User: A glutamate on one of the target's helices meets an arginine, a tyrosine and a tryptophan of this nanobody. The target is a DUF4160 domain-containing protein from Cyanobacteriota, possibly just one domain of it.

Target sequence: MVKVAAFSVAGLTLSFRSRDHPPPHFHVHKLGWWEIRVFIDATVAENKLSYAYKFPKSLPRNFRGLTSDEERLLLIRVLEYREILLAEWMQKVCPSEDVQ

Starting nanobody: QVQLVESGGGLVQAGGSLRLSCAASGFTISTRLMRWYRQAPGKEREWVAAIHAGTGRPYYADSVKGRFTISRDNAKNTVYLQMNSLKPEDTAVYYCNVLIVDDDAELYAYWGQGTQVTVSA

This is the structural model for those sequences.
Amino acid sequence: MVKVAAFSVAGLTLSFRSRDHPPPHFHVHKLGWWEIRVFIDATVAENKLSYAYKFPKSLPRNFRGLTSDEERLLLIRVLEYREILLAEWMQKVCPSEDVQ
Amino acid sequence: QVQLVESGGGLVQAGGSLRLSCAASGFTISTRLMRWYRQAPGKEREWVAAIHAGTGRPYYADSVKGRFTISRDNAKNTVYLQMNSLKPEDTAVYYCNVLIVDDDAELYAYWGQGTQVTVSA
Repeated sequence: MVKVAAFSVAGLTLSFRSRDHPPPHFHVHKLGWWEIRVFIDATVAENKLSYAYKFPKSLPRNFRGLTSDEERLLLIRVLEYREILLAEWMQKVCPSEDVQ
Repeated sequence: QVQLVESGGGLVQAGGSLRLSCAASGFTISTRLMRWYRQAPGKEREWVAAIHAGTGRPYYADSVKGRFTISRDNAKNTVYLQMNSLKPEDTAVYYCNVLIVDDDAELYAYWGQGTQVTVSA
């Protein structure tokens, strides 16, 4: 895991995986609660946060997903930093077409 | 209120250099992500470079990496783009840009008027 340098959000850990598949995305982890993948190009195209949960086999008893405040903040940061996020993905992630 | 004014464009031969300036007013550039874009005739506007707010770390599009350098002077509230080893394909209007997020999480885009860069063969 390689830290996202473009921006930070208090209480969240933002990272790239050093080997990952297109389309360009980063991971957001709220320790003890959830992890999502945020899709950079789709978010910009839709003007709405495009993300998917990484589903564990069991959820915490008091599972709370992404709040609307967290969703809005992440959306704005992706729109604001989209070019830097894409540049970081290209630099920090080794995307395999299929098998390496 | 928020204003960006580009300058330093001109006509230069291939292999030459130019230094663009973006004078900002109405906000403090060290608190915002500052960007350069360019638009060639008949093409879409494309991102060229950015300088990170807090750290001052530069980022570049692949097409200009190694040839262009973005920098800033916080005391003058001004962002620069040093363009070296210029090529005819660098011919474009160059724009300075900032996106400002206010306390209500509203995103506002500000652009300068642009400065023409023409690189002759």

How does the interface fit together?

Advisor: The structures here are predicted, and every binding outcome is computed from them rather than measured. Numbering runs sequentially along each chain. That glutamate, the target's Glu83, forms a salt bridge with the binder's Arg35, hydrogen-bonds to Tyr37 and rests against Trp47. CDR1 and CDR2 cover the target's Tyr81 and Ile84, while CDR3 lies along Ile76, Leu79 and Glu80.

User: The binder's Leu33, in CDR1, rests on the target's Tyr81 and Ile84. Does L33N compromise recognition?

Advisor: No, predicted recognition improves greatly, making this the best design so far. Asn33 keeps both contacts and adds a hydrogen bond to the backbone of the target's Glu80, which leucine's side chain cannot make. That probably seats the binder better: its His52 now reaches the target's Ile84, Tyr59 reaches Ala87, and Glu106 pairs with Arg72.

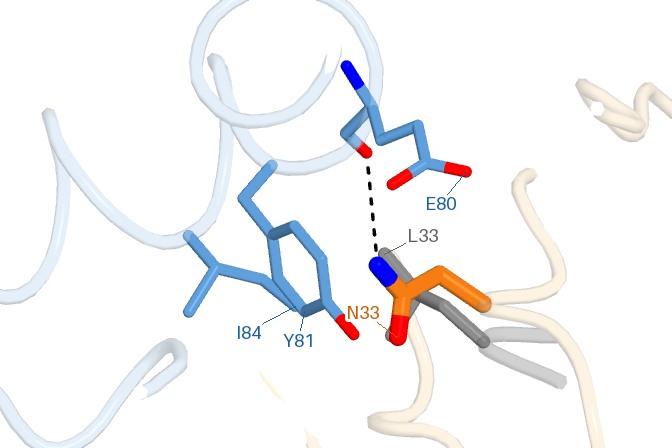
L33N, with the old side chain gray, the new one orange, and the target's Glu80, Tyr81 and Ile84 blue. These views use one predicted model apiece and draw its polar contacts as dashes; the text counts only contacts that most of the models share.

User: Leu107, in CDR3, touches the target's Leu79. Would L107Q make binding any different?

Advisor: Essentially no different in the prediction, so Leu107 stays. Gln107 still touches Leu79 and hydrogen-bonds to the target's Asn47 and Arg82, and the binder's Arg32 pairs with Glu80. But two links to the target's Arg72 disappear, and the binder's Arg35 comes near the like-charged Arg82. Gains and losses may cancel.

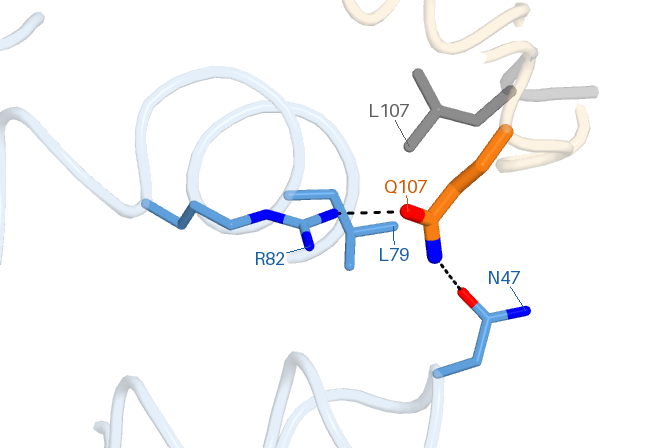
L107Q with the target's Asn47, Leu79 and Arg82, the old binder overlaid on the new pose.

User: Ala53, in CDR2, has no steady contact with the target. Verdict on A53Y?

Advisor: Predicted to be detrimental, so it is dropped. Tyr53 only grazes the target's Tyr81, while the binder's Asn33 and Arg35 both lose their hydrogen bonds to the Glu80 backbone. The bulky ring may unsettle its neighbors.

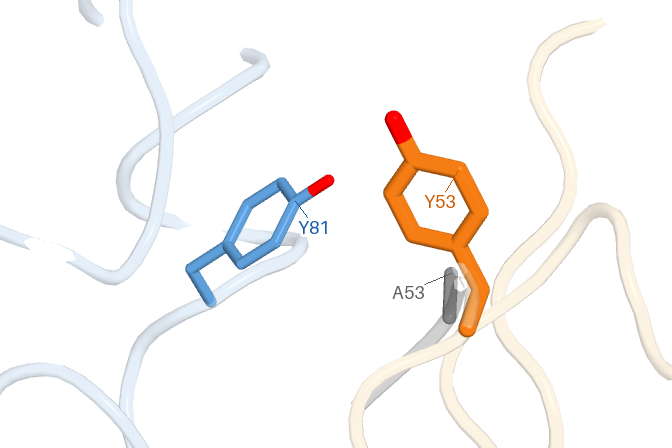
A53Y beside the target's Tyr81.

User: Val101, in CDR3, brushes the target's Ile76 and Glu80. Does V101L impair binding?

Advisor: No, predicted binding is about the same, and Val101 stays. The longer leucine sits more fully on Ile76, and the binder's His52 gains contact with Tyr81, but the salt bridge from Glu106 to the target's Arg72 goes. It looks like an even trade.

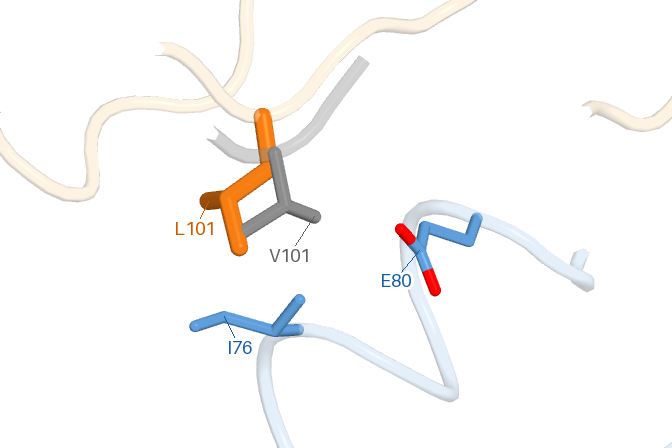
V101L with the target's Ile76 and Glu80.

User: Tyr59, in CDR2, lies against the target's Ile84 and Ala87. True or false: with Y59I, the binder no longer binds as well as the best design so far.

Advisor: True, it is predicted to bind far less well, and is set aside. No reliable pose emerges, so new contacts can't be read. Isoleucine is hydrophobic, but may lack the ring's reach and flat face.

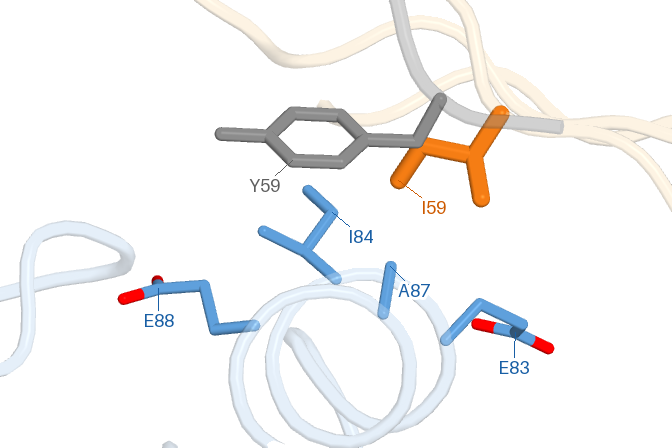
Y59I near the target's Glu83, Ile84, Ala87 and Glu88.

User: What is Y59D, at the same spot over Ile84 and Ala87, likely to do to binding?

Advisor: Diminish it sharply, according to the prediction, which gives no trustworthy placement. Aspartate removes the ring and would bring negative charge to a nonpolar patch flanked by glutamates.

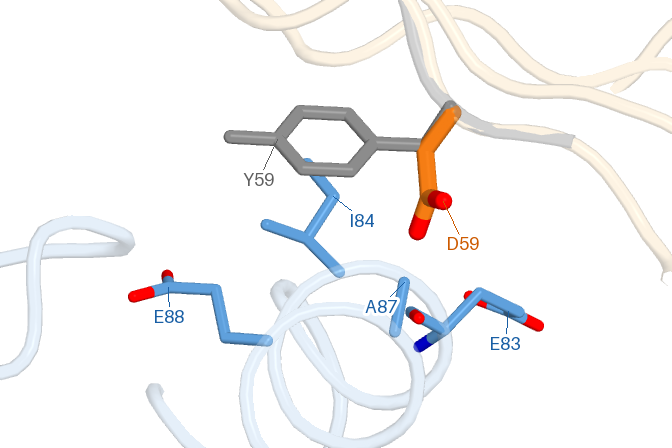
Y59D overlaid on the earlier pose, with the target's Glu83, Ile84, Ala87 and Glu88.

User: Does Y59L, putting leucine at that contact, compromise recognition?

Advisor: Yes, predicted recognition is severely compromised, and the pose is again uncertain. Together with isoleucine, this suggests that hydrophobicity alone is not enough here.

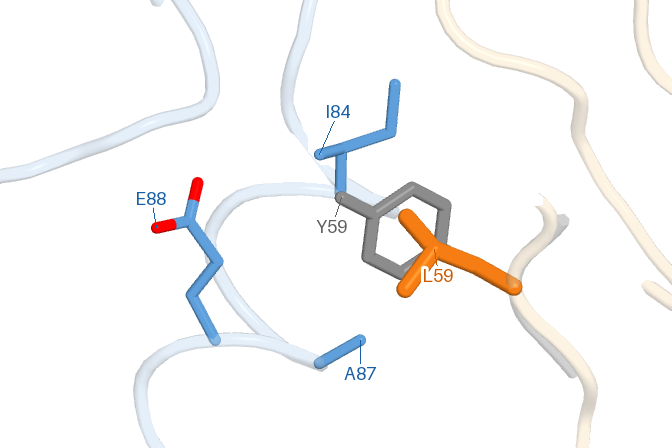
Y59L near the target's Ile84, Ala87 and Glu88.

User: Would Y59K, replacing the same ring with lysine, change binding?

Advisor: Yes, the variant is expected to bind much more weakly, with no dependable pose. Lysine offers length and a charge opposite to the nearby glutamates, but these apparently don't replace the ring. Tyr59 stays.

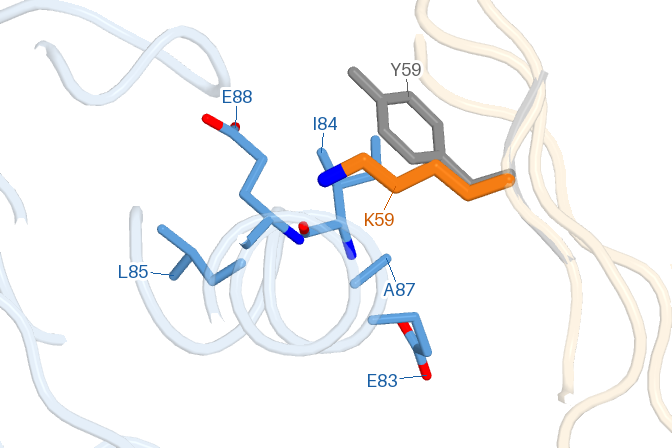
Y59K overlaid on the earlier pose, with the target's Glu83, Ile84, Leu85, Ala87 and Glu88.

User: Arg35, in CDR1, lies against the target's Glu83, forms a salt bridge with it and hydrogen-bonds to the Glu80 backbone. Verdict on R35K?

Advisor: Beneficial in the prediction, and it joins L33N in the best design so far. Lys35 makes the same contacts, so they don't explain the gain. Its smaller charged tip may simply fit more easily.

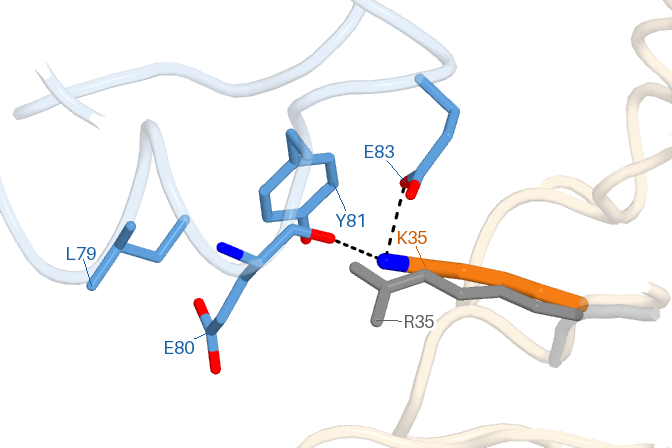
R35K with the target's Leu79, Glu80, Tyr81 and Glu83.

User: With Lys35 present, Ala53 just grazes the target's Tyr81. Does A53Y impair binding here?

Advisor: Yes, modelled binding is impaired, so Ala53 stays. Tyrosine makes little more contact than alanine. The binder's Arg57 gains a hydrogen bond to the target's Gln91, but Asn33 again loses its bond to Glu80, perhaps because the ring shifts the fit.

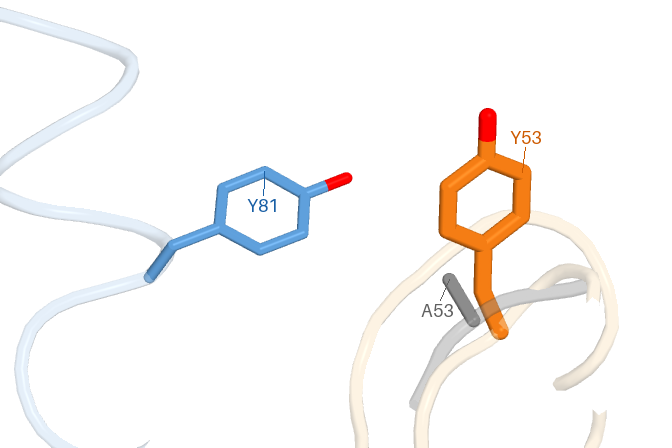
A53Y in the Lys35 design, beside the target's Tyr81.

User: Asn33 bonds to the target's Glu80 backbone and touches Tyr81 and Ile84. True or false: with N33F, the binder no longer binds as well.

Advisor: True, predicted binding is far weaker, with no credible pose, and Asn33 stays. Phenylalanine cannot donate that hydrogen bond and may be too large for the space.

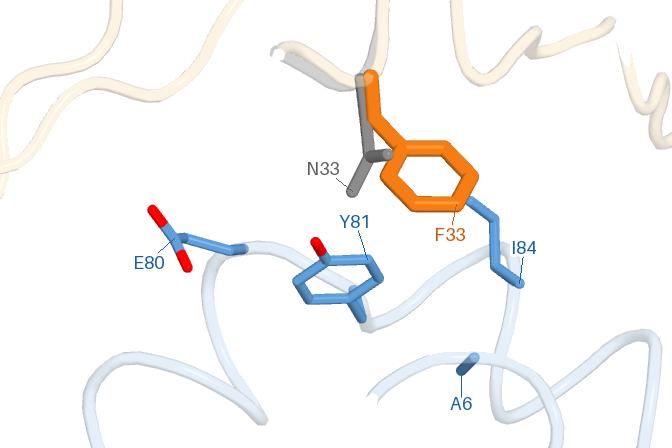
N33F overlaid on the earlier pose, with the target's Ala6, Glu80, Tyr81 and Ile84.

User: Tyr59 still covers the target's Ile84 and Ala87. What is Y59Q likely to do?

Advisor: Greatly diminish predicted binding, leaving the placement unresolved. Glutamine can hydrogen-bond, but presumably cannot cover the patch as a ring does.

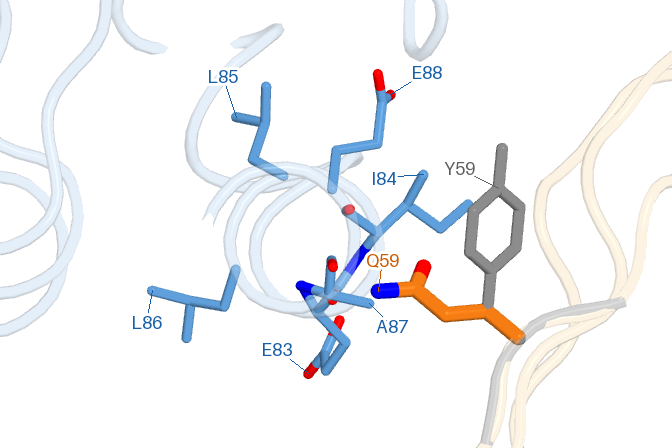
Y59Q overlaid on the earlier pose, with the target's Glu83, Ile84, Leu85, Leu86, Ala87 and Glu88.

User: Does Y59S, putting a small hydroxyl side chain at that contact, compromise recognition?

Advisor: Yes, heavily in the prediction, again without a reliable pose. A hydroxyl without the ring seems insufficient, and Tyr59 is kept.

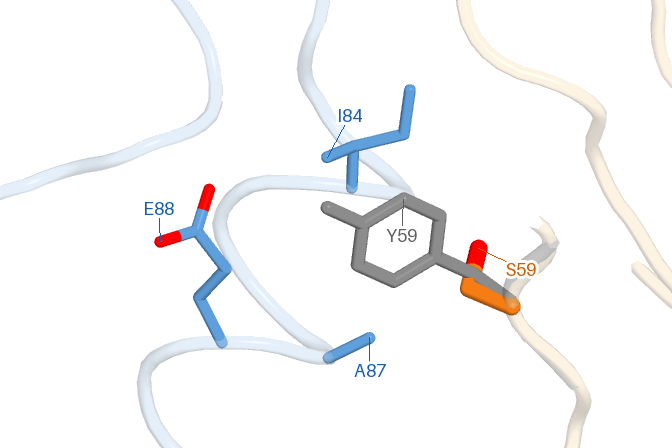
Y59S overlaid on the earlier pose, with the target's Ile84, Ala87 and Glu88.

User: In the Lys35 design, Leu107 touches the target's Leu79 and Glu80. Would L107Q make it bind differently?

Advisor: Yes, it is predicted to bind more strongly, and becomes the best design so far. Gln107 keeps Leu79 and hydrogen-bonds to the target's Asn47. The binder's Tyr37, Trp47 and Leu99 gain packing against Glu83, Ala87 and Leu79 respectively, though Lys35 and Ala105 lose their hydrogen bonds to Glu80 and Arg72. This substitution is neutral alongside Arg35, so its benefit seems to depend on Lys35, perhaps because the earlier approach of like charges is avoided.

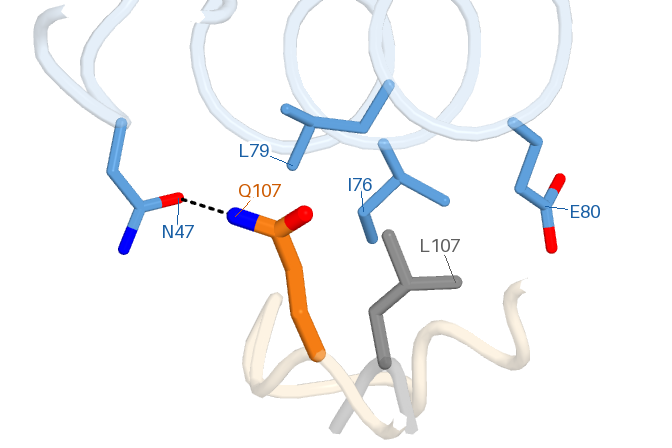
L107Q with the target's Asn47, Ile76, Leu79 and Glu80.

User: With Gln107 in place, Ala53 has no steady target contact. Verdict on A53Y now?

Advisor: Strongly detrimental in the prediction, so it is dropped. Tyr53 does settle against the target's Tyr81, but the binder's His52 loses its own contact there. That swap hardly explains so large a fall, though in all three backgrounds the ring seems to disturb a neighbor.

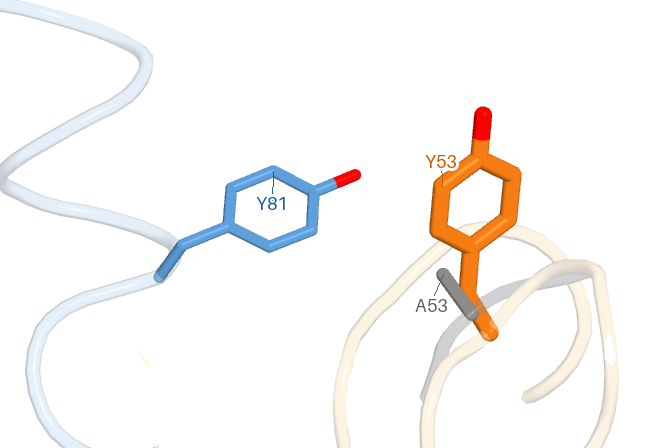
A53Y in the Gln107 design, beside the target's Tyr81.

User: His52, in CDR2, hydrogen-bonds to the backbone of the target's Ala6 and touches Ala6, Tyr81 and Ile84. Does H52N impair binding?

Advisor: Yes, predicted binding is impaired, so His52 stays. Asn52 keeps the hydrogen bond but none of the packing. The binder's Tyr59 and Val101 gain hydrogen bonds to Glu88 and Glu80, while Tyr37 and Leu99 lose packing. Histidine's ring probably matters for bridging the target's loop and helix.

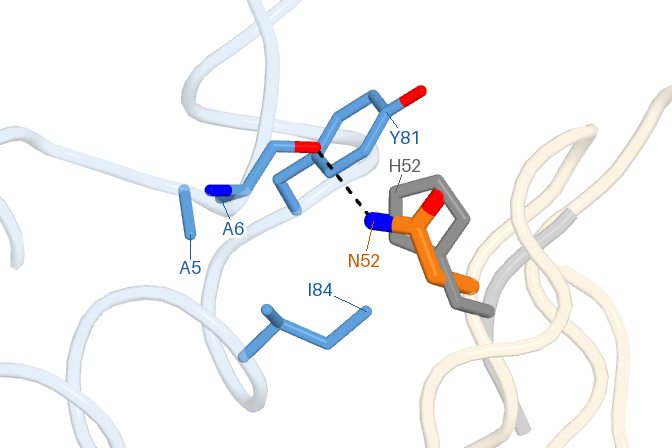
H52N with the target's Ala5, Ala6, Tyr81 and Ile84.

User: Which design comes out best overall?

Advisor: The one carrying L33N, R35K and L107Q. It is predicted to bind far better than the start, though confidence in its interface is only moderate.

Final sequence: QVQLVESGGGLVQAGGSLRLSCAASGFTISTRNMKWYRQAPGKEREWVAAIHAGTGRPYYADSVKGRFTISRDNAKNTVYLQMNSLKPEDTAVYYCNVLIVDDDAEQYAYWGQGTQVTVSA

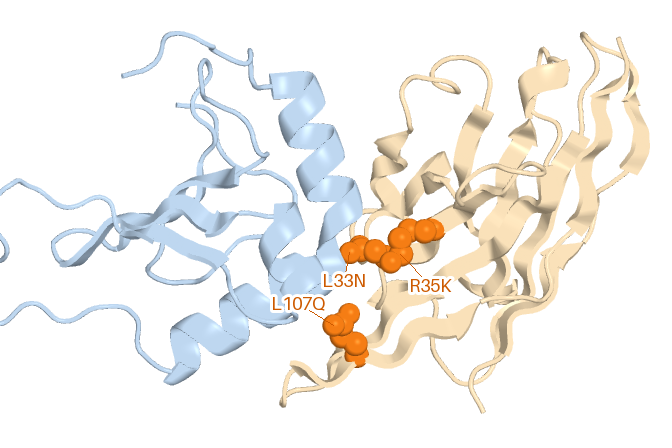
The final complex, with the target pale blue, the binder pale orange and the side chains that differ from the start as orange spheres.

User: What does this target want from a binder?

Advisor: The predictions favor a binder that covers the helical surface from Leu75 to Ala87 and places polar groups precisely along it. The target's Glu83 takes a positive partner at binder position 35, preferably lysine, with Tyr37 and Trp47 alongside. The Glu80 backbone favors a compact hydrogen-bond donor, Asn33. Ile84 and Ala87 favor Tyr59, while His52 links Ala6 to Tyr81 and Ile84.

In CDR3, Leu99 and either valine or leucine at 101 supply nonpolar contact around the target's Ile76 and Leu79. With Lys35 present, glutamine is favored at 107, where it touches Leu79 and bonds to Asn47.

The predictions argue against phenylalanine at 33, tyrosine in place of the small Ala53, and giving up the ring at 52 or 59. All six replacements for Tyr59 fare far worse, though none is aromatic, so other rings remain untested.